Researcher: The target is a bacterial SRPBCC family protein, with this sequence: MADRLTFSASVQVRAAAADAFALVSDLRRKARLNPNIEVIRVELLGEEPVREGSMFAHRFRKGPRIVEYRSRCVRFEPPRLFVSLGETDPPFEVRVTVEPTPAGCRLTQEETVEATPALLDALDPAPAGGTGLGEMMRWLSLFPGGRRLGTELGAHQRERVARRLSEELRQWLEAIRQHLEPGGACGQDRGDT

The starting minibinder is: MEKEKVLSFNSEERFRELFEEYKEKFAETRRRMREEGASDEEIEEALEEMFIEMILEYLAFLQ

Predicted starting complex, target first:
């Protein structure tokens, strides 16, 4: 049964796996490279160094919204695996793997969010007894056949949401890659004029 | 000691607030596109895209 939304992205990085892991496992550094948010504060709650059980407090702006939550590191296996659990509603998991390659490493991030009743109702226009969903269904009645194709539309909408989230994730990983690799276009002019 | 209260995302309350904001956007977009002569299919596509945007905003805590 599809009771989860999963999305992922991967990037090849011309940097050592240990350097990539050190960056992506320290959420204070990692978050500031995300082009889709404006970081207000990210703090390690507790003692250095970052390890299994480490918690971070997050506060950032995404579009018109201020978002706050805590995360807990539930797996910490340097230089290869970092797993974090967001203490949100719905809760979500971030799984980051770093695989050594001949040219450096491959950095992969996969996120999974559990489908709450609210999320399931939003992604599945089939009839439901919920009050908030009833209002949304009234507006969604503008779609021909949407209610009769609810399961099919739900799968389509779920795929579109996952695709959009994966693209945002890809942009973040690309920014991380650019930070880890030596100066992008290599050899900027230094002449004074 | 810090306060014991932990900030948390209340998904039901937040979803209701977000839906109220988007309800007006849905109606305005539909009205505008009809005035511009858009087909039913074009309107449906635009509204579906706005629905996806609403869900993405609901999931804004994902980074």
């Amino acid at each position: 049964m599809a009771d989860r939304l999963t999305f992922s992205a991967s990037v090849q990085v011309r940097a050592a796996a240990a350097d990539a892991f050190a960056l992506v496992s320290d959420l204070r550094r990692k978050a500031r490279l995300n082009p889709n948010i404006e970081v207000i504060r990210v703090e390690l709650l507790g003692e250095e160094p970052v390890r299994e059980g480490s918690m971070f407090a997050h506060r950032f702006r995404k579009g018109p919204r201020i978002v706050e939550y805590r995360s807990r590191c539930v797996r910490f296996e340097p230089p290869r695996l970092f797993v974090s659990l967001g203490e949100t509603d719905p809760p979500f998991e971030v799984r980051v793997t770093v695989e050594p390659t001949p040219a450096g490493c491959r950095l992969t991030q996969e996120e999974t969010v559990e489908a709450t009743p609210a999320l399931l109702d939003a992604l599945d226009p089939a009839p439901a007894g919920g009050t908030g969903l009833g209002e949304m269904m009234r507006w969604l009645s503008l779609f021909p056949g949407g209610r009769r194709l609810g399961t099919e539309l739900g799968a389509h909408q779920r795929e579109r949401v996952a695709r959009r989230l994966s693209e945002e994730l890809r942009q973040w990983l690309e920014a991380i890659r650019q930070h880890l690799e030596p100066g992008g276009a290599c050899g900027q002019d230094r002449g004074d004029t | 000691m810090e306060k014991e209260k932990v900030l948390s995302f209340n998904s039901e309350e937040r979803f209701r607030e977000l839906f109220e904001e988007y309800k007006e956007k849905f109606a305005e977009t539909r009205r505008r596109m009809r005035e511009e002569g858009a087909s039913d299919e074009e309107i449906e596509e635009a509204l579906e895209e706005m629905f996806i945007e609403m869900i993405l905003e609901y999931l804004a805590f994902l980074q």

Modeller: Every structure and binding outcome here is a computational prediction, and none comes from an assay.

Researcher: Would Lys23 to Trp with Glu57 to Tyr in the binder count as affinity-maturing?

Modeller: No, predicted affinity stays about flat. In the binder's first helix, position 23 trades target Trp139 for Arg138 and Leu142. In the second, Tyr57 packs along target Lys62, Gly63 and Pro64 but gives up the salt bridge to Arg65. Gains and losses may cancel, and the starting design remains the incumbent.

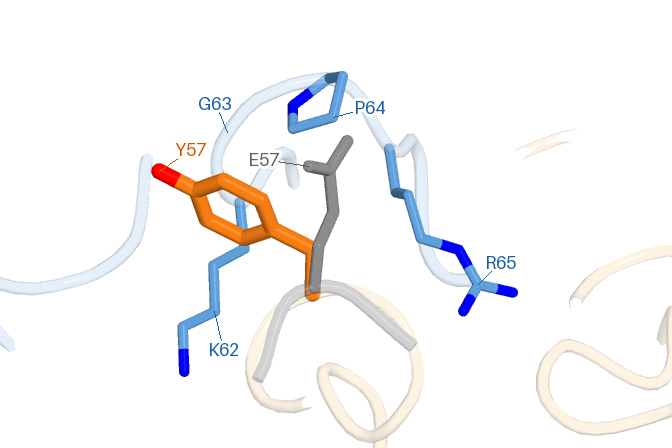
Glu57 to Tyr beside target Lys62, Gly63, Pro64 and Arg65, with the old side chain gray, the new one orange and target residues blue. In every panel, a dashed line is a polar contact in that particular model; the text counts only contacts that most of the models share.

Researcher: What happens to binding with Phe15 to Asp and Glu21 to Asp?

Modeller: It likely stays put, so neither is kept. Phe15 lay against target Ala122 and Met136, and Glu21 paired with target Arg65. Neither aspartate finds a lasting partner, and the binder shifts. The contacts don't explain why this costs so little.

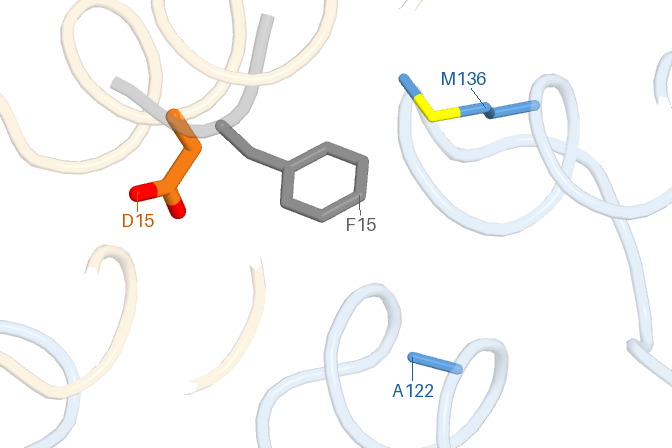
Phe15 to Asp, with target Ala122 and Met136.

Researcher: Briefly: Lys23 to Ala plus Phe61 to Leu, and binding?

Modeller: They impair it, by prediction, and are dropped. Alanine no longer reaches target Trp139. In the binder's tail, Phe61 rested on target Thr88, Pro90 and Phe92, while leucine settles nowhere. Either loss of packing could be responsible.

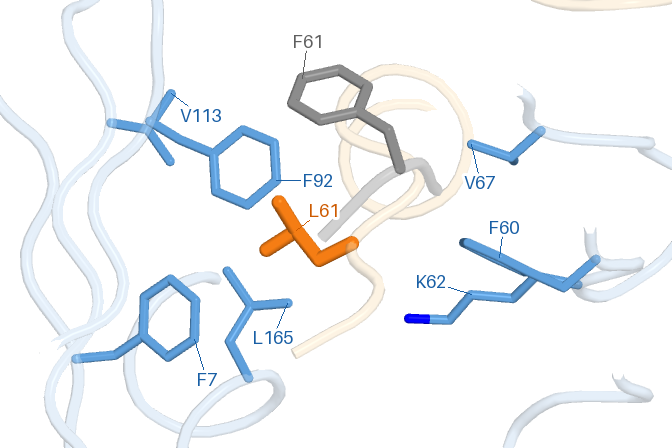
Phe61 to Leu among target residues including Phe60, Val67 and Phe92.

Researcher: Arg14 to Ala with Phe61 to Val: good idea or bad?

Modeller: Neither, really. Modelled binding holds steady, and the incumbent stays. Ala14 removes a positive charge near target Arg65. Val61 keeps target Phe92 and swaps Thr88 and Pro90 for Val67 and Tyr69. Valine may be an adequate substitute, or reduced repulsion may mask its cost.

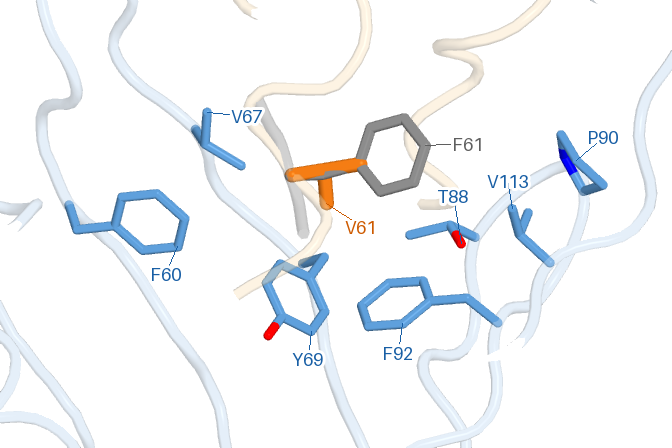
Phe61 to Val, with target Val67, Tyr69, Thr88, Pro90 and Phe92.

Researcher: Would Ser11 to Asp with Ala60 to Leu mature affinity?

Modeller: No, the pair erodes predicted affinity and is discarded. Ser11, in the first helix, had a backbone hydrogen bond to target Asp89. Asp11 loses that contact, plausibly because two carboxylates repel. In the tail, Ala60 only grazed the target, whereas leucine presses against its Lys62 and Arg65.

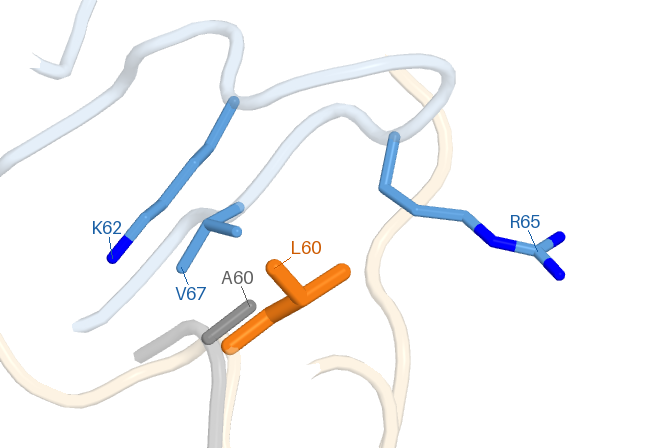
Ala60 to Leu, with target Lys62, Arg65 and Val67.

Researcher: What happens in the Arg30 to Asp, Glu48 to Asp mutant?

Modeller: Binding likely goes up, making this the new incumbent. Arg30 had no stable partner, but Asp30 touches target Phe143 and hydrogen-bonds to the backbone of Gly145. That glycine lies near the start of a helix, where exposed amides often suit a carboxylate. In the binder's second helix, Asp48 preserves the salt bridge to target Arg160 and adds packing on Leu149 and Leu153. Binder Arg34 and Ile43 also engage target Pro144 and Gly145, respectively. The mutations seem to extend the interface, though their shares can't be separated.

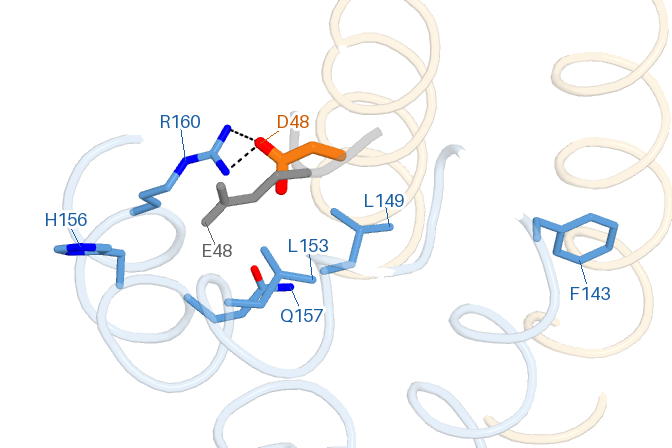
Glu48 to Asp, with target residues including Leu149, Leu153 and Arg160.

Researcher: In brief, what do Arg16 to Leu and Lys23 to Phe do?

Modeller: They weaken predicted binding relative to the new incumbent, which stands. Leu16, in the first helix, exchanges a salt bridge with target Glu135 for contact with Gly132. Phe23 retains target Trp139 and adds Phe143, which perhaps cannot repay the lost charge pair.

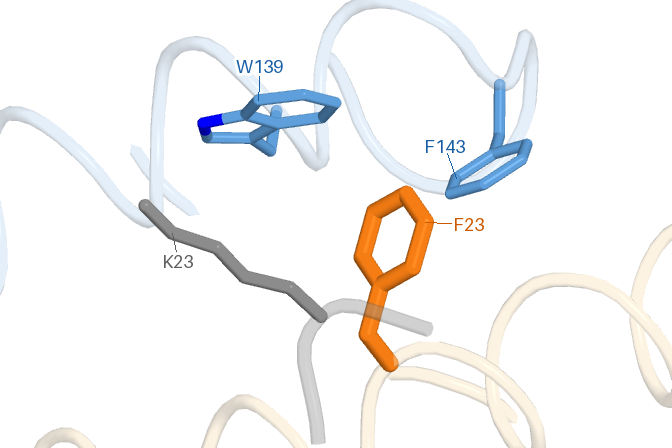
Lys23 to Phe, with target Trp139 and Phe143.

Researcher: Is Ser11 to Phe with Glu44 to Trp a good or bad idea?

Modeller: Bad idea; computed binding drops, so both go. Phe11 keeps the backbone bond to target Asp89 and adds Thr88, Pro90 and Val113. Trp44, in the second helix, touches target Arg148 and Glu152 but forfeits the Arg148 salt bridge and Gly145 contact. Binder Glu12 also leaves target Ala118. The bulky rings may disturb the fit.

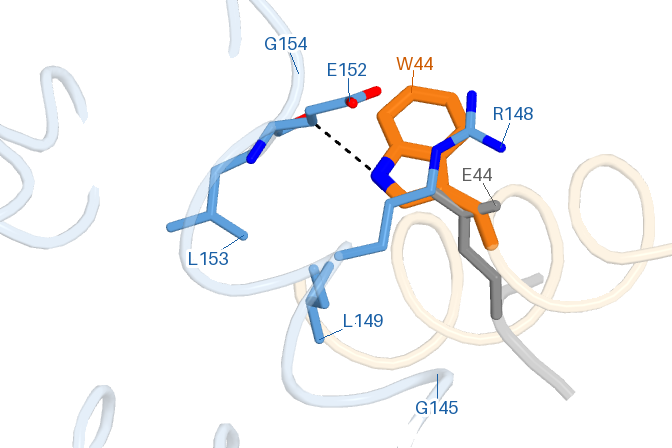
Glu44 to Trp, with target residues including Gly145, Arg148 and Glu152.

Researcher: Would you call Ala27 to Trp with Glu44 to Ser affinity-maturing?

Modeller: No, modelled affinity is about level, and the incumbent is retained. Trp27, in the first helix, adds target Trp139 to alanine's contact with Phe143. Ser44 loses target Arg148 but hydrogen-bonds to the Gly145 backbone. The Arg148 salt bridge thus looks replaceable, at least in this pairing.

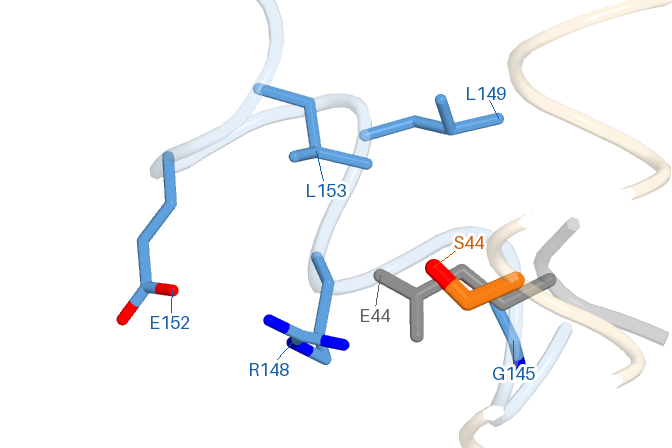
Glu44 to Ser, with target residues including Gly145 and Arg148.

Researcher: What becomes of binding with Ile52 to Gln and Ile55 to Phe?

Modeller: It likely falls a long way, and the mutant is rejected. Both sit in the second helix. Ile52 leaned on target Arg160, while polar glutamine holds nothing. Ile55 nestled against target Ala122, Leu123 and Val161, but phenylalanine ends up at Leu149. I infer that this patch prefers compact hydrophobic side chains.

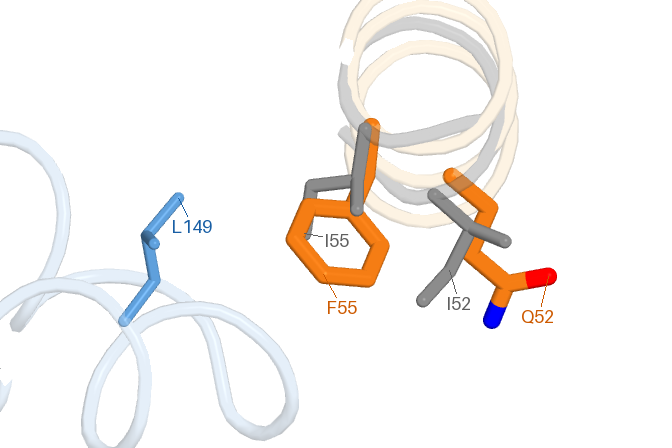
Ile55 to Phe and Ile52 to Gln, with target Leu149 and the earlier binder overlaid on the mutant's pose.

Researcher: Briefly: Arg34 to Glu plus Phe61 to Leu?

Modeller: They severely impair predicted binding, so the incumbent holds. Glu34, in the first helix, only brushes target Pro144, where arginine packed. Leu61 leaves target Thr88, Phe92 and Val113 for Arg65, and binder Phe51 loses target Leu140. Leucine again misses the hydrophobic patch that both phenylalanine and valine reach, though it is never tried alone.

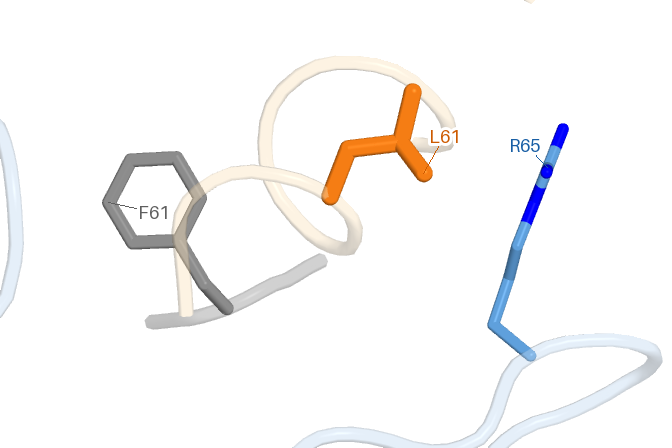
Phe61 to Leu, with target Arg65 and the earlier binder overlaid on the mutant's pose.

Researcher: Leu18 to Lys with Ala60 to Leu: good or bad for binding?

Modeller: Bad; predicted affinity drops, and neither is adopted. Leu18, in the first helix, skimmed target Arg65, and lysine puts a like charge there. Leu60 adds target Arg65 to alanine's Lys62 contact, while binder Glu57 loses target Pro64 and Arg65. Repulsion and crowding could both contribute.

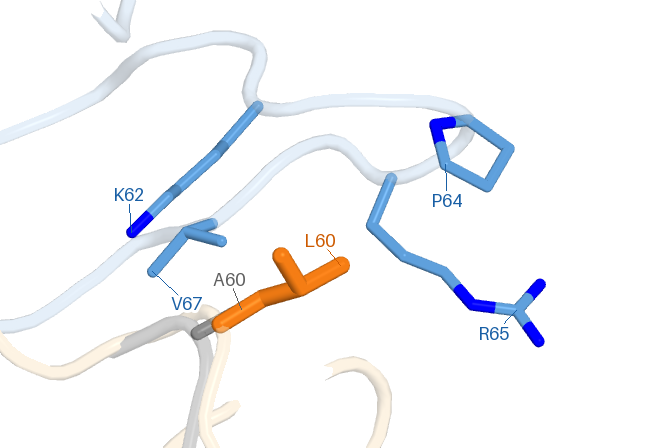
Ala60 to Leu, with target Lys62, Pro64, Arg65 and Val67.

Researcher: Would Lys23 to Arg with Ala60 to Pro be an affinity-maturing change?

Modeller: No, it erodes modelled affinity sharply and is set aside. Arg23 touches target Trp139 as lysine did. Pro60 moves from target Lys62 to Val67, and binder Phe15 and Phe26 lose target Leu119 and Trp139, respectively. Proline lacks an amide hydrogen and restricts the backbone, so it may distort the tail.

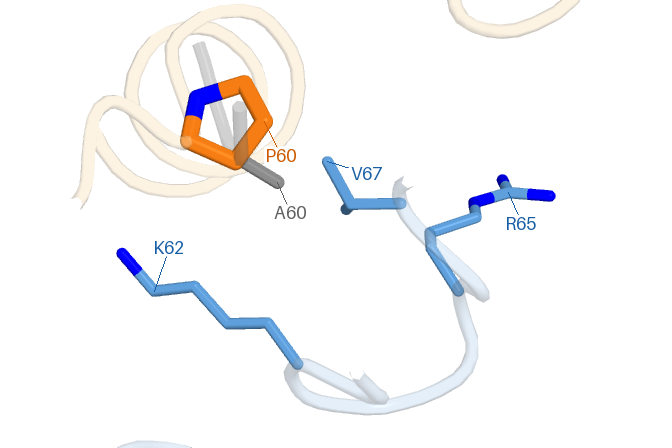
Ala60 to Pro, with target Lys62, Arg65 and Val67.

Researcher: What happens with Asp48 to Phe and Phe51 to Glu?

Modeller: Binding likely goes down, leaving the incumbent in place. Phe48 spreads over the target helix from Leu149 to Arg160 but cannot form a salt bridge. Glu51, a turn further along the binder, keeps target Met137 and hydrogen-bonds to Gln157, yet loses Ala122 and Leu140. Putting a charge in that greasy patch is probably costly.

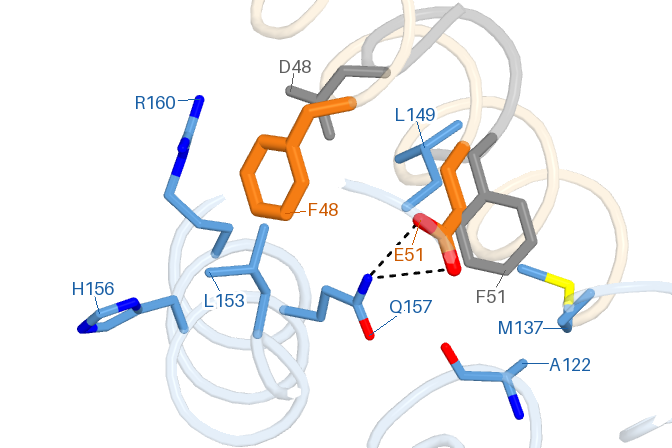
Phe51 to Glu and Asp48 to Phe, with target residues including Ala122, Met137, Gln157 and Arg160.

Researcher: In short, Phe9 to Gln plus Glu57 to Asp, and binding?

Modeller: They improve it, by prediction, and both are kept. Phe9, in the binder's opening loop, had no settled contact, whereas glutamine hydrogen-bonds to the backbone of target Glu68. Asp57 forms a salt bridge with target Arg65, where the incumbent's glutamate only packed on Pro64 and Arg65. Binder Glu4 also meets target Arg61, and binder Lys5 pairs its backbone with target Ile66. Together the mutations seem to secure this strand edge.

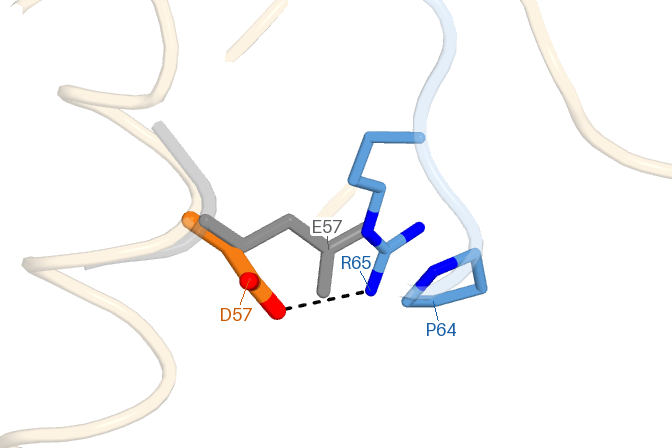
Glu57 to Asp, with target Pro64 and Arg65.

Researcher: Which design is best overall?

Modeller: That mutant, which carries Phe9 to Gln, Arg30 to Asp, Glu48 to Asp and Glu57 to Asp. Its predicted binding is far better than the starting design's, and its interface is modelled with confidence. Its sequence is: MEKEKVLSQNSEERFRELFEEYKEKFAETDRRMREEGASDEEIEEALDEMFIEMILDYLAFLQ

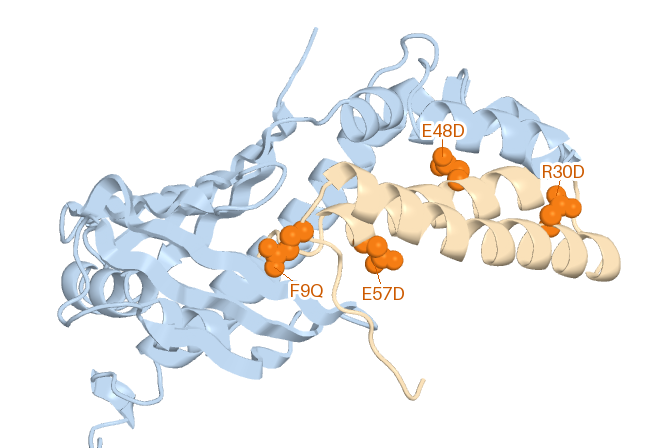
The final complex, with the target pale blue, the binder pale orange and side chains differing from the start as orange spheres.

Researcher: What does this target want from a binder?

Modeller: The predictions favor a hydrophobic center: binder Phe51, Ile52, Ile55 and Leu56 against the target surface around Ala122, Met136, Val161 and Leu165. Binder Phe61 and Leu62 cover target Phe92 and its neighbors, while binder Phe26 rests on target Trp139.

Around that, they favor acids facing target arginines, with binder Asp48 at Arg160 and Asp57 at Arg65, plus binder Arg16 opposite target Glu135. Polar groups also suit exposed backbone, with binder Gln9 at target Glu68 and binder Asp30 at target Gly145.

They favor keeping binder Ser11 and Ala60 small, and avoiding leucine at 61, lysine at 18, polar residues at 51 and 52, and a ring at 55. Extra aromatic contact brings no predicted gain in these mutants. Since every mutation comes with a partner, each single-position preference remains an inference.